Researcher: The target is phosphohistidine phosphatase from Alphaproteobacteria: MPELLILRHAKSDWGDDSLSDFDRPLNKRGRRDAPRMGKVIAQIGAPDLILASPARRVVETLEGVAENCEIPPPRYLRQLYGAATADLVTILREIAPGTPRAMIAGHNPGLHWLAMSLTRDDPSATVLAAKYPTAALAHISFEGDWDRLGESRGRLLQFTRPRDL

The starting nanobody, numbered sequentially along its chain, is: QWQLVESGGGLVQAGGSLRLSCTASGFTSRRAYYGWYRQTAGNEREWVAWIASNGGTDYADSVKGRFTISRDNAKNTVYLQMNSLKPEDTAVYYCAAEGPDPEDDDDVFYWGQGTPVTVSS

Folding the sequences together gives this model.
Amino acid sequence: MPELLILRHAKSDWGDDSLSDFDRPLNKRGRRDAPRMGKVIAQIGAPDLILASPARRVVETLEGVAENCEIPPPRYLRQLYGAATADLVTILREIAPGTPRAMIAGHNPGLHWLAMSLTRDDPSATVLAAKYPTAALAHISFEGDWDRLGESRGRLLQFTRPRDL
Amino acid sequence: QWQLVESGGGLVQAGGSLRLSCTASGFTSRRAYYGWYRQTAGNEREWVAWIASNGGTDYADSVKGRFTISRDNAKNTVYLQMNSLKPEDTAVYYCAAEGPDPEDDDDVFYWGQGTPVTVSS
């Protein structure tokens, strides 16, 4: 069964009004939390493929993750910046057949709704209904292959937040 | 804490137009993101549109070309202009905002109470 890791960028910095949203970096907490989530990802097992928004806060999150997990070079895709859930599903369905584990890194609300949509039939996934905080990681398995993502039943294997560590 | 107040909902004939407004109060930031979501009976809330702090916009496929999101930062107000309305657009429309939460020290979503829109055939 293929596995999907869904990573929201770590806590961002709101203190510099001169920056565009695209260029907004992590704050001190985000820079601390990203390497901690790297340890979590290493314990699960590194993804074979990473698709990511090129926004600075996502790039910086993955740089932090890489401090504690040997990851493949992320594929940065502009269409993941602020993507709607339907666009995320379309992109994920294009992942090469038989890919065992992929990670998508990006933004809410798209990532939050994606995680809920994929696990809609899993009673243990009710924790997702409240919140998907910065640096949160959902680990989902689903039946079939990537071209059927969103049609088949998904199961939440693990949901980890920095405050859980 | 943010408060989001929607207005402008109501009953309209198919093919008609409505303009929804959402005024933010309390803690606000020019960097906040705003969006519109909607919920039909028996379904999850569906994303409709959002507008980034720099004015960048995005839309769900079901509303592209018919709906326009805009913002007036001086008034802390976000608008959703809904044209060419269809019965399928009947829903409760929710304003949402993402920004820094001074109490939770996280980037959080806030929701309004919703404004009902009914499109009659």
């Amino acid at each position: 069964m293929p596995e999907l890791l869904i990573l929201r960028h770590a806590k961002s910095d709101w203190g510099d009004d001169s920056l565009s949203d695209f260029d907004r970096p992590l704050n001190k907490r985000g820079r601390r939390d990203a390497p901690r989530m790297g340890k979590v990802i290493a314990q699960i097992g590194a993804p074979d493929l990473i698709l990511a928004s090129p926004a600075r806060r996502v790039v910086e999150t993955l740089e932090g993750v890489a401090e504690n997990c040997e990851i493949p070079p992320p594929r940065y895709l502009r269409q993941l910046y602020g993507a709607a859930t339907a666009d995320l599903v379309t992109i994920l369905r294009e992942i090469a057949p038989g890919t065992p584990r992929a990670m998508i890194a990006g933004h809410n609300p798209g990532l939050h709704w994606l995680a809920m949509s994929l696990t809609r039939d899993d009673p243990s996934a009710t924790v997702l209904a409240a919140k998907y905080p910065t640096a949160a990681l959902a680990h989902i398995s689903f039946e079939g292959d990537w071209d059927r993502l969103g049609e088949s039943r998904g199961r939440l294997l693990q949901f980890t937040r920095p405050r859980d560590l | 804490q943010w408060q989001l107040v929607e207005s402008g909902g109501g009953l309209v004939q198919a093919g008609g137009s409505l303009r929804l407004s959402c005024t933010a109060s309390g803690f606000t930031s020019r960097r906040a993101y705003y969006g519109w979501y909607r919920q039909t009976a028996g379904n999850e809330r569906e994303w409709v549109a959002w507008i980034a702090s720099n004015g960048g916009t995005d839309y769900a496929d079901s509303v592209k070309g018919r709906f326009t999101i805009s913002r007036d930062n001086a008034k802390n107000t976000v608008y959703l202009q809904m044209n060419s309305l269809k019965p399928e657009d009947t829903a409760v429309y929710y304003c949402a905002a993402e920004g820094p939460d001074p109490e939770d020290d996280d980037d959080v979503f806030y929701w309004g109470q919703g404004t009902p829109v009914t499109v009659s055939s």

Modeller: All structures and effects on binding here are computed, so they are plausible guesses rather than measurements.

Researcher: The first trial is D107Q, in the binder's CDR3. What does it do to affinity?

Modeller: The starting design has no reliable pose, so Asp107's contacts are unknown. The change is predicted to reduce affinity. It removes a negative charge, but the variant cannot be placed reliably either, leaving the cause unclear. The starting design remains the incumbent.

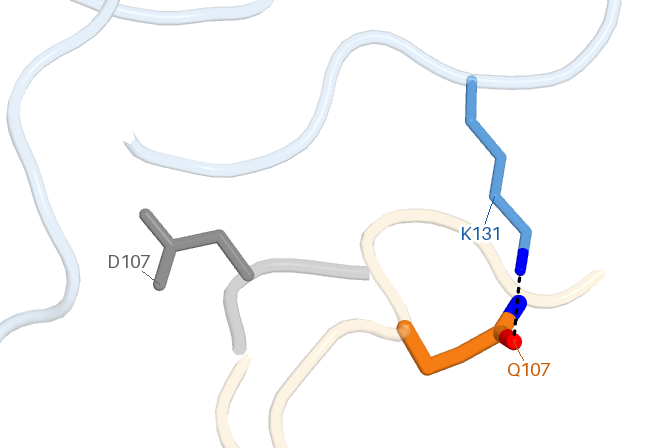
D107Q near target Lys131, with the old side chain gray, the new one orange and target residues blue. Here and below, any dashes link polar atoms that lie close in one sampled model; the description keeps to bonds found in a majority of the models.

Researcher: A32Y/Y33I changes neighbouring CDR1 residues whose contacts are likewise unknown. Is this variant a stronger binder?

Modeller: Yes, it is predicted to be stronger and becomes the incumbent. A credible pose emerges, with Ile33 against target Trp14 and Asp21, while Tyr32 makes no consistent contact. The smaller isoleucine may fit where tyrosine is too bulky, although neither change is tested alone.

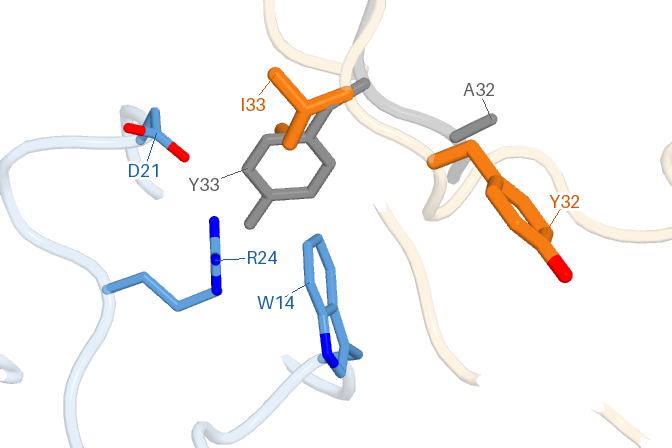
A32Y/Y33I with target Trp14, Asp21 and Arg24.

Researcher: Next is D106K/F109Y in CDR3. Asp106 forms salt bridges with target Arg8 and Lys131, touches Pro133 and hydrogen-bonds to Thr134. Binder Phe109 rests against target Asn108 and Pro109. Is the pair neutral for binding?

Modeller: No, it is predicted to be highly detrimental and is dropped. No dependable pose remains. Lysine facing positive target residues is a plausible cause, though the added hydroxyl at 109 may contribute.

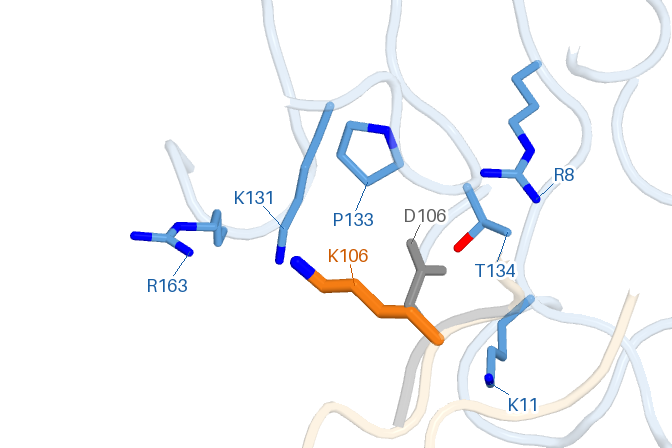
D106K with target Arg8, Lys131, Pro133 and Thr134.

Researcher: In S53N/E98M, CDR2's Ser53 only grazes target Asp17. CDR3's Glu98 forms salt bridges with target Arg8 and Arg24 and lies against Trp14, though near the like-charged Asp21. Are these changes likely to harm binding?

Modeller: Yes, the predicted harm is large, and the incumbent stays. The variant has no trustworthy placement. Methionine cannot replace the charge pairing with the arginines, which probably matters, but its effect cannot be separated from Asn53's.

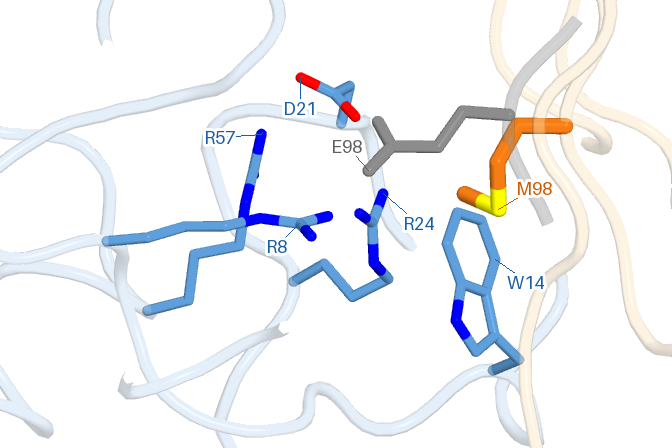
E98M with target Arg8, Trp14, Asp21 and Arg24.

Researcher: Imagine the incumbent with only A52R, in CDR2, where alanine lightly touches target Leu19, Ser20 and Asp21. How would affinity compare?

Modeller: Predicted affinity is lower, so Ala52 stays. Arginine hydrogen-bonds to the target's Leu19 backbone and presses against Ser20 and Asp21, but it also approaches target Arg24. Binder Arg31 loses its packing with target Trp14. Repulsion and that lost contact may outweigh the gains.

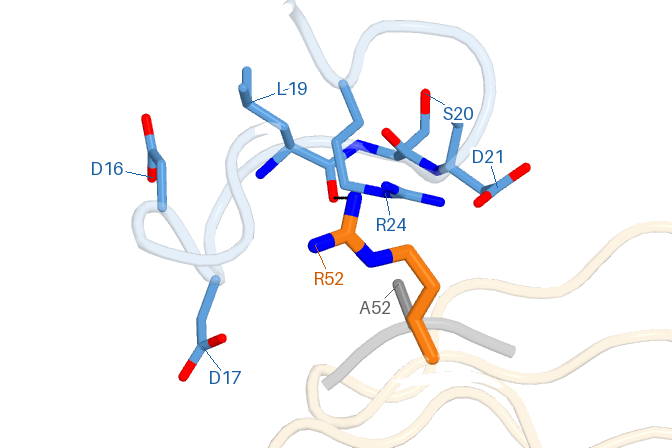
A52R with target Leu19, Ser20, Asp21 and Arg24.

Researcher: Binder Asp107 now has a salt bridge to target Lys11, hydrogen bonds to Ser12 and Trp14, a backbone hydrogen bond to Arg8, and packing against Trp14 and Thr134. What does D107Y do to affinity?

Modeller: It sharply reduces predicted affinity and is discarded. The binding pose becomes uncertain. A bulky, uncharged ring probably cannot reproduce the polar network around a short carboxylate.

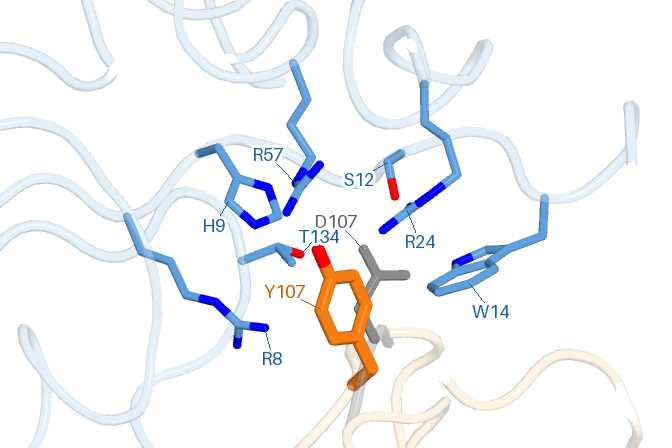
D107Y with target Arg8, Ser12, Trp14 and Thr134.

Researcher: Consider N54D/D106S. Asn54, in CDR2, touches target Ser18 and hydrogen-bonds to its backbone, while binder Asp106 still engages target Arg8, Lys131, Pro133 and Thr134. Is this a stronger binder?

Modeller: No, it is predicted to be weaker, and neither change is kept. There is no reliable pose to inspect. Serine would give up Asp106's salt bridges, and Asp54 would put negative charge near target Asp17. Either could be responsible.

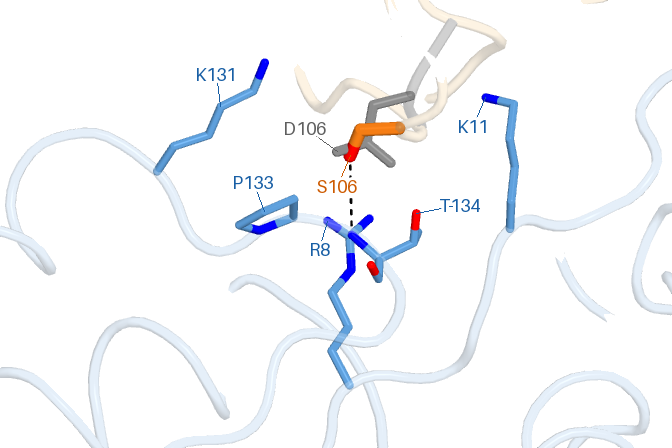
D106S with target Arg8, Lys131, Pro133 and Thr134.

Researcher: G99E/D106E keeps the charge facing target Arg8 and Lys131, and replaces a CDR3 glycine that just brushes target Trp14. Is that neutral for binding?

Modeller: No, it is modelled as very detrimental, so the incumbent stands. The variant cannot be placed with confidence. The longer acid at 106 may misalign its contacts, or a side chain at 99 may crowd or reshape the loop.

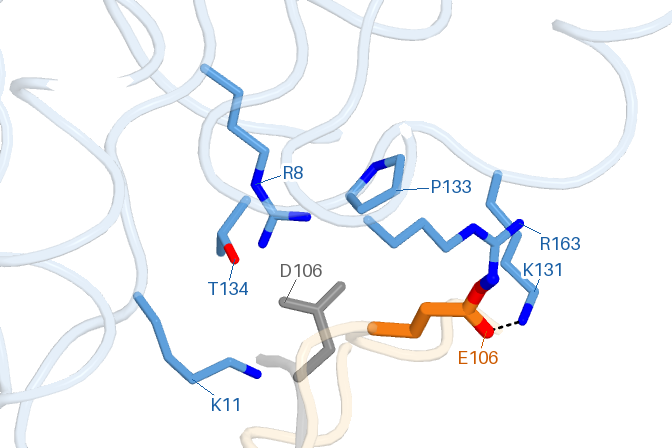
D106E with target Arg8, Lys131, Pro133 and Thr134.

Researcher: D58E lengthens a CDR2 acid that makes only glancing contact with target Tyr81. Is it likely to be harmful?

Modeller: No, it is predicted to be beneficial and joins the incumbent. Glu58 reaches target Arg78 for a salt bridge and settles against Tyr81. Binder Asp107 gains packing with target Lys11, while binder Arg31 loses packing with target Trp14 and binder Asp105 loses a salt bridge to target Arg29. The extra reach seems worth those losses.

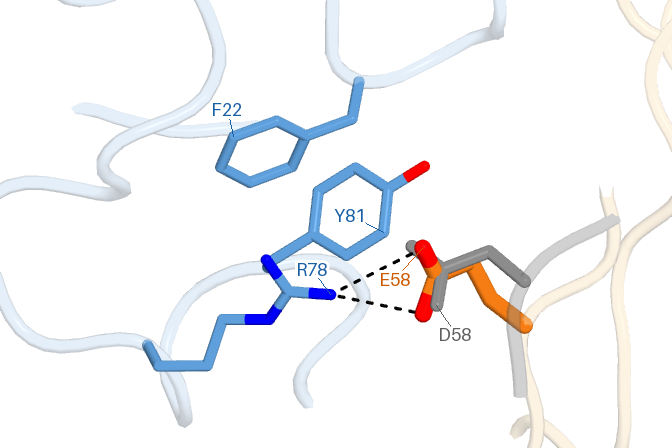
D58E with target Phe22, Arg78 and Tyr81.

Researcher: Imagine adding S53R/D105G. Ser53 skims target Asp17, and the backbone of CDR3's Asp105 hydrogen-bonds to target Lys11 and Arg29. How would affinity compare?

Modeller: Computed affinity is higher, and both changes carry forward. Arg53 lies against target Asp17 and hydrogen-bonds to Trp14's backbone. Gly105 keeps the backbone bond to target Lys11, and binder Glu98 regains a salt bridge to target Arg24. Arginine's reach may help while the side chain at 105 is dispensable, but the credit cannot be divided.

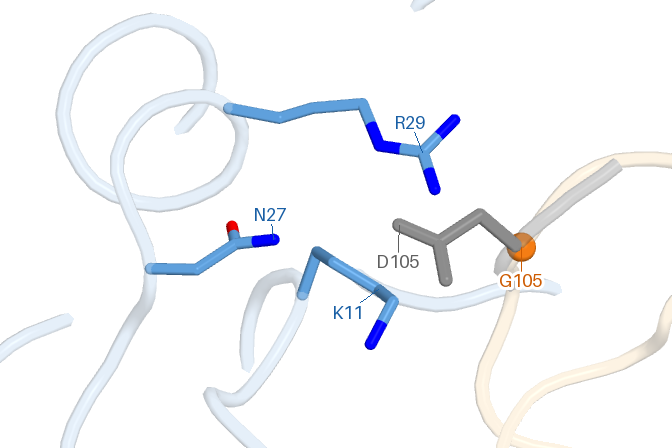
D105G with target Lys11, Asn27 and Arg29.

Researcher: Next is N54R/D107E. Asn54 binds the target's Ser18 backbone, and Asp107 sits among target Arg8, Lys11, Ser12, Trp14 and Thr134. What does the pair do to affinity?

Modeller: It greatly reduces predicted affinity and is rejected. Arg54 forms a salt bridge with target Asp17. Glu107 pairs with target Arg8 instead of Lys11, binder Glu98 loses its bridge to target Arg24, and binder Asp106 loses packing and a hydrogen bond with target Thr134. A disturbed CDR3 network looks likely, though this trial alone cannot assign blame.

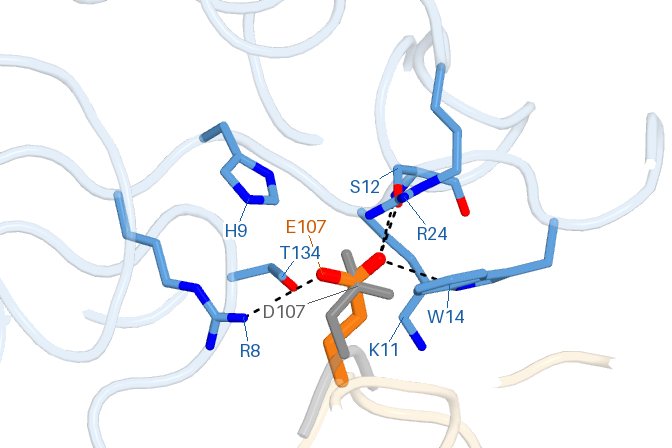
D107E with target Arg8, Lys11, Ser12, Trp14 and Thr134.

Researcher: I33Q puts a polar side chain where isoleucine rests against target Trp14 and Asp21. Is this variant a stronger binder?

Modeller: Yes, it is predicted to be stronger and becomes the incumbent. Gln33 preserves that packing and adds a hydrogen bond to target Asp21, so an amide probably suits this partly charged spot better than a hydrocarbon. That comes despite binder Trp47 and Glu58 losing packing with target Gly82 and Tyr81, respectively, and binder Glu98 losing its bridge to target Arg24.

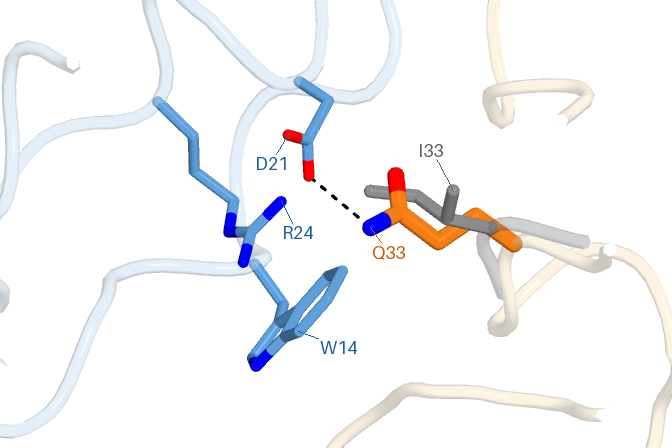
I33Q with target Trp14, Asp21 and Arg24.

Researcher: Now D107E comes alone. Asp107 still has its salt bridge to target Lys11 and hydrogen bonds to Arg8, Ser12 and Trp14. Is this change neutral?

Modeller: No, it is predicted to be severely detrimental, so Asp107 stays. Glutamate keeps the hydrogen bonds but loses the Lys11 salt bridge. Neighbouring Asp106 trades packing with target Thr134 for contacts with Lys131 and Pro133. Since the charge is unchanged, the site appears to need aspartate's shorter length, which could also explain the N54R/D107E result.

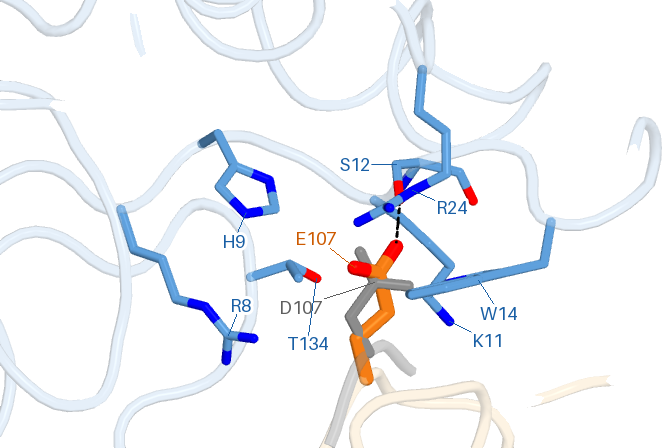
D107E with target Arg8, Lys11, Ser12, Trp14 and Thr134.

Researcher: R31I/P100Y alters residues beside target Trp14: CDR1's Arg31 is in marginal contact, and CDR3's Pro100 sits against it. Is this likely to be harmful?

Modeller: Yes, binding is expected to weaken, and both are dropped. Neither new residue holds a steady contact. Binder Tyr32 picks up target Trp14, binder Trp47 regains target Gly82, and binder Arg53 exchanges contacts along the target's Trp14 loop for a salt bridge to Asp17. These shifts may not make up for losing proline's packing and rigidity.

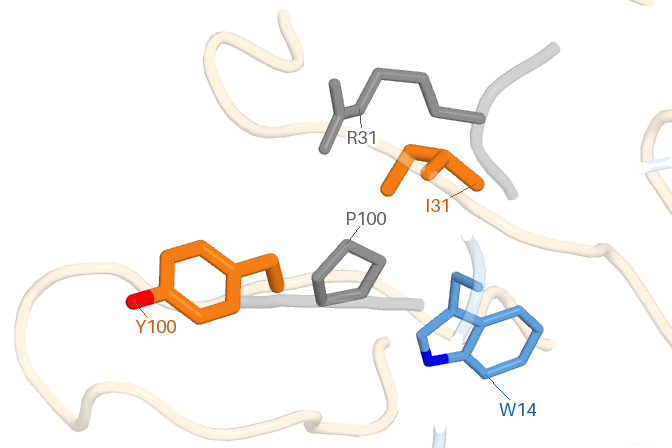
R31I/P100Y with target Trp14.

Researcher: Imagine only G56R, at a CDR2 glycine with no lasting target contact. How would affinity compare with the incumbent's?

Modeller: Predicted affinity is much lower, so Gly56 stays. Arginine finds no partner either, and binder Asn54 loses packing with target Ser18. The contacts hardly explain so large a drop; perhaps the turn needs glycine's backbone flexibility.

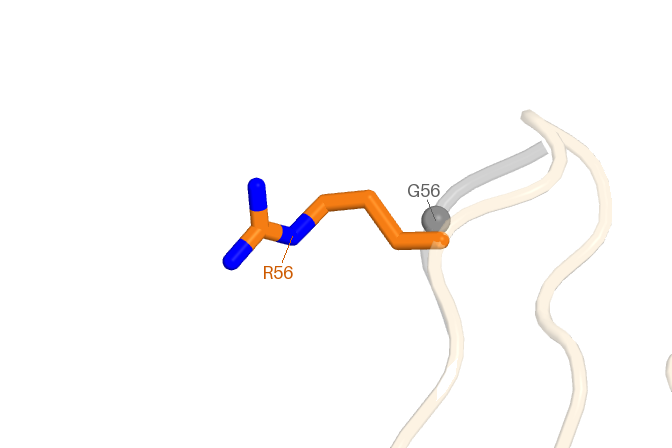
G56R, with no target residue close enough to be drawn.

Researcher: In N54R/F109I, Asn54 hydrogen-bonds to the backbone of target Asp17 and Ser18 and touches Ser18 and Leu19. Binder Phe109 lies against target Asn108 and Pro109. What does the pair do to affinity?

Modeller: It raises predicted affinity greatly, giving a new incumbent. Arg54 keeps the backbone bond to target Asp17 and adds a salt bridge to it, while Ile109 only brushes target Asn108 and Pro109. Binder Arg31, Glu44 and Trp47 gain packing with target Trp14, Trp113 and Tyr81, respectively, although binder Arg53 lets go of target Trp14 and Asp16. The charge pair may help, and the smaller residue at 109 may let the framework settle closer, but neither change is isolated.

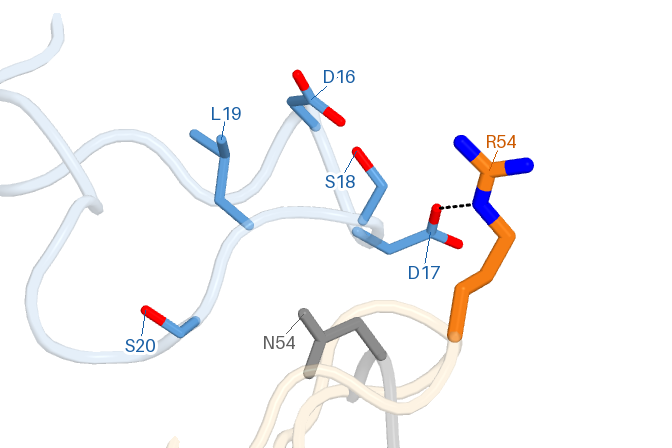
N54R with target Asp16, Asp17, Ser18 and Leu19.

Researcher: Which design is best overall?

Modeller: This last incumbent, which has a confident interface and is predicted to bind far better than the start. It carries A32Y/Y33Q/S53R/N54R/D58E/D105G/F109I: QWQLVESGGGLVQAGGSLRLSCTASGFTSRRYQYGWYRQTAGNEREWVAWIARRGGTEYADSVKGRFTISRDNAKNTVYLQMNSLKPEDTAVYYCAAEGPDPEDGDDVIYWGQGTPVTVSS

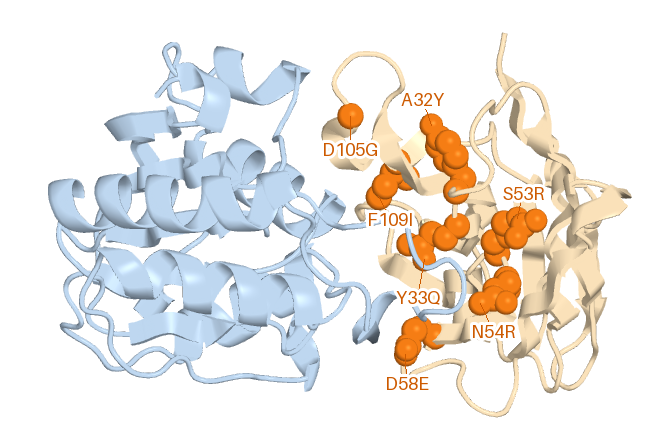
The final complex, with the target pale blue, the binder pale orange and side chains that differ from the start as orange spheres.

Researcher: What does this target want from a binder?

Modeller: The predictions favor an acidic CDR3 facing the target's basic residues. The clearest preference is aspartate at binder position 107, beside target Lys11, Ser12 and Trp14; glutamine, tyrosine and even glutamate all fare worse. Binder Asp106 and Glu98, which finish paired with target Arg29 and Arg24, also look worth keeping, though that evidence comes from paired changes.

Around target Trp14 and Asp21, they favor close packing from binder Arg31 and Pro100, with a glutamine at 33 that both packs and hydrogen-bonds. In CDR2, they favor arginines at 53 and 54 facing target Asp17, each adopted alongside another change, and glutamate's reach at 58 toward target Ser20, Phe22 and Tyr81. Framework Tyr37, Glu44, Trp47 and Trp111 extend the interface over target Tyr81, Pro109 and Trp113.

The predictions argue against lengthening or neutralizing Asp107, putting arginine at 52 near target Arg24, and replacing Gly56 with arginine, even though that position makes no steady contact.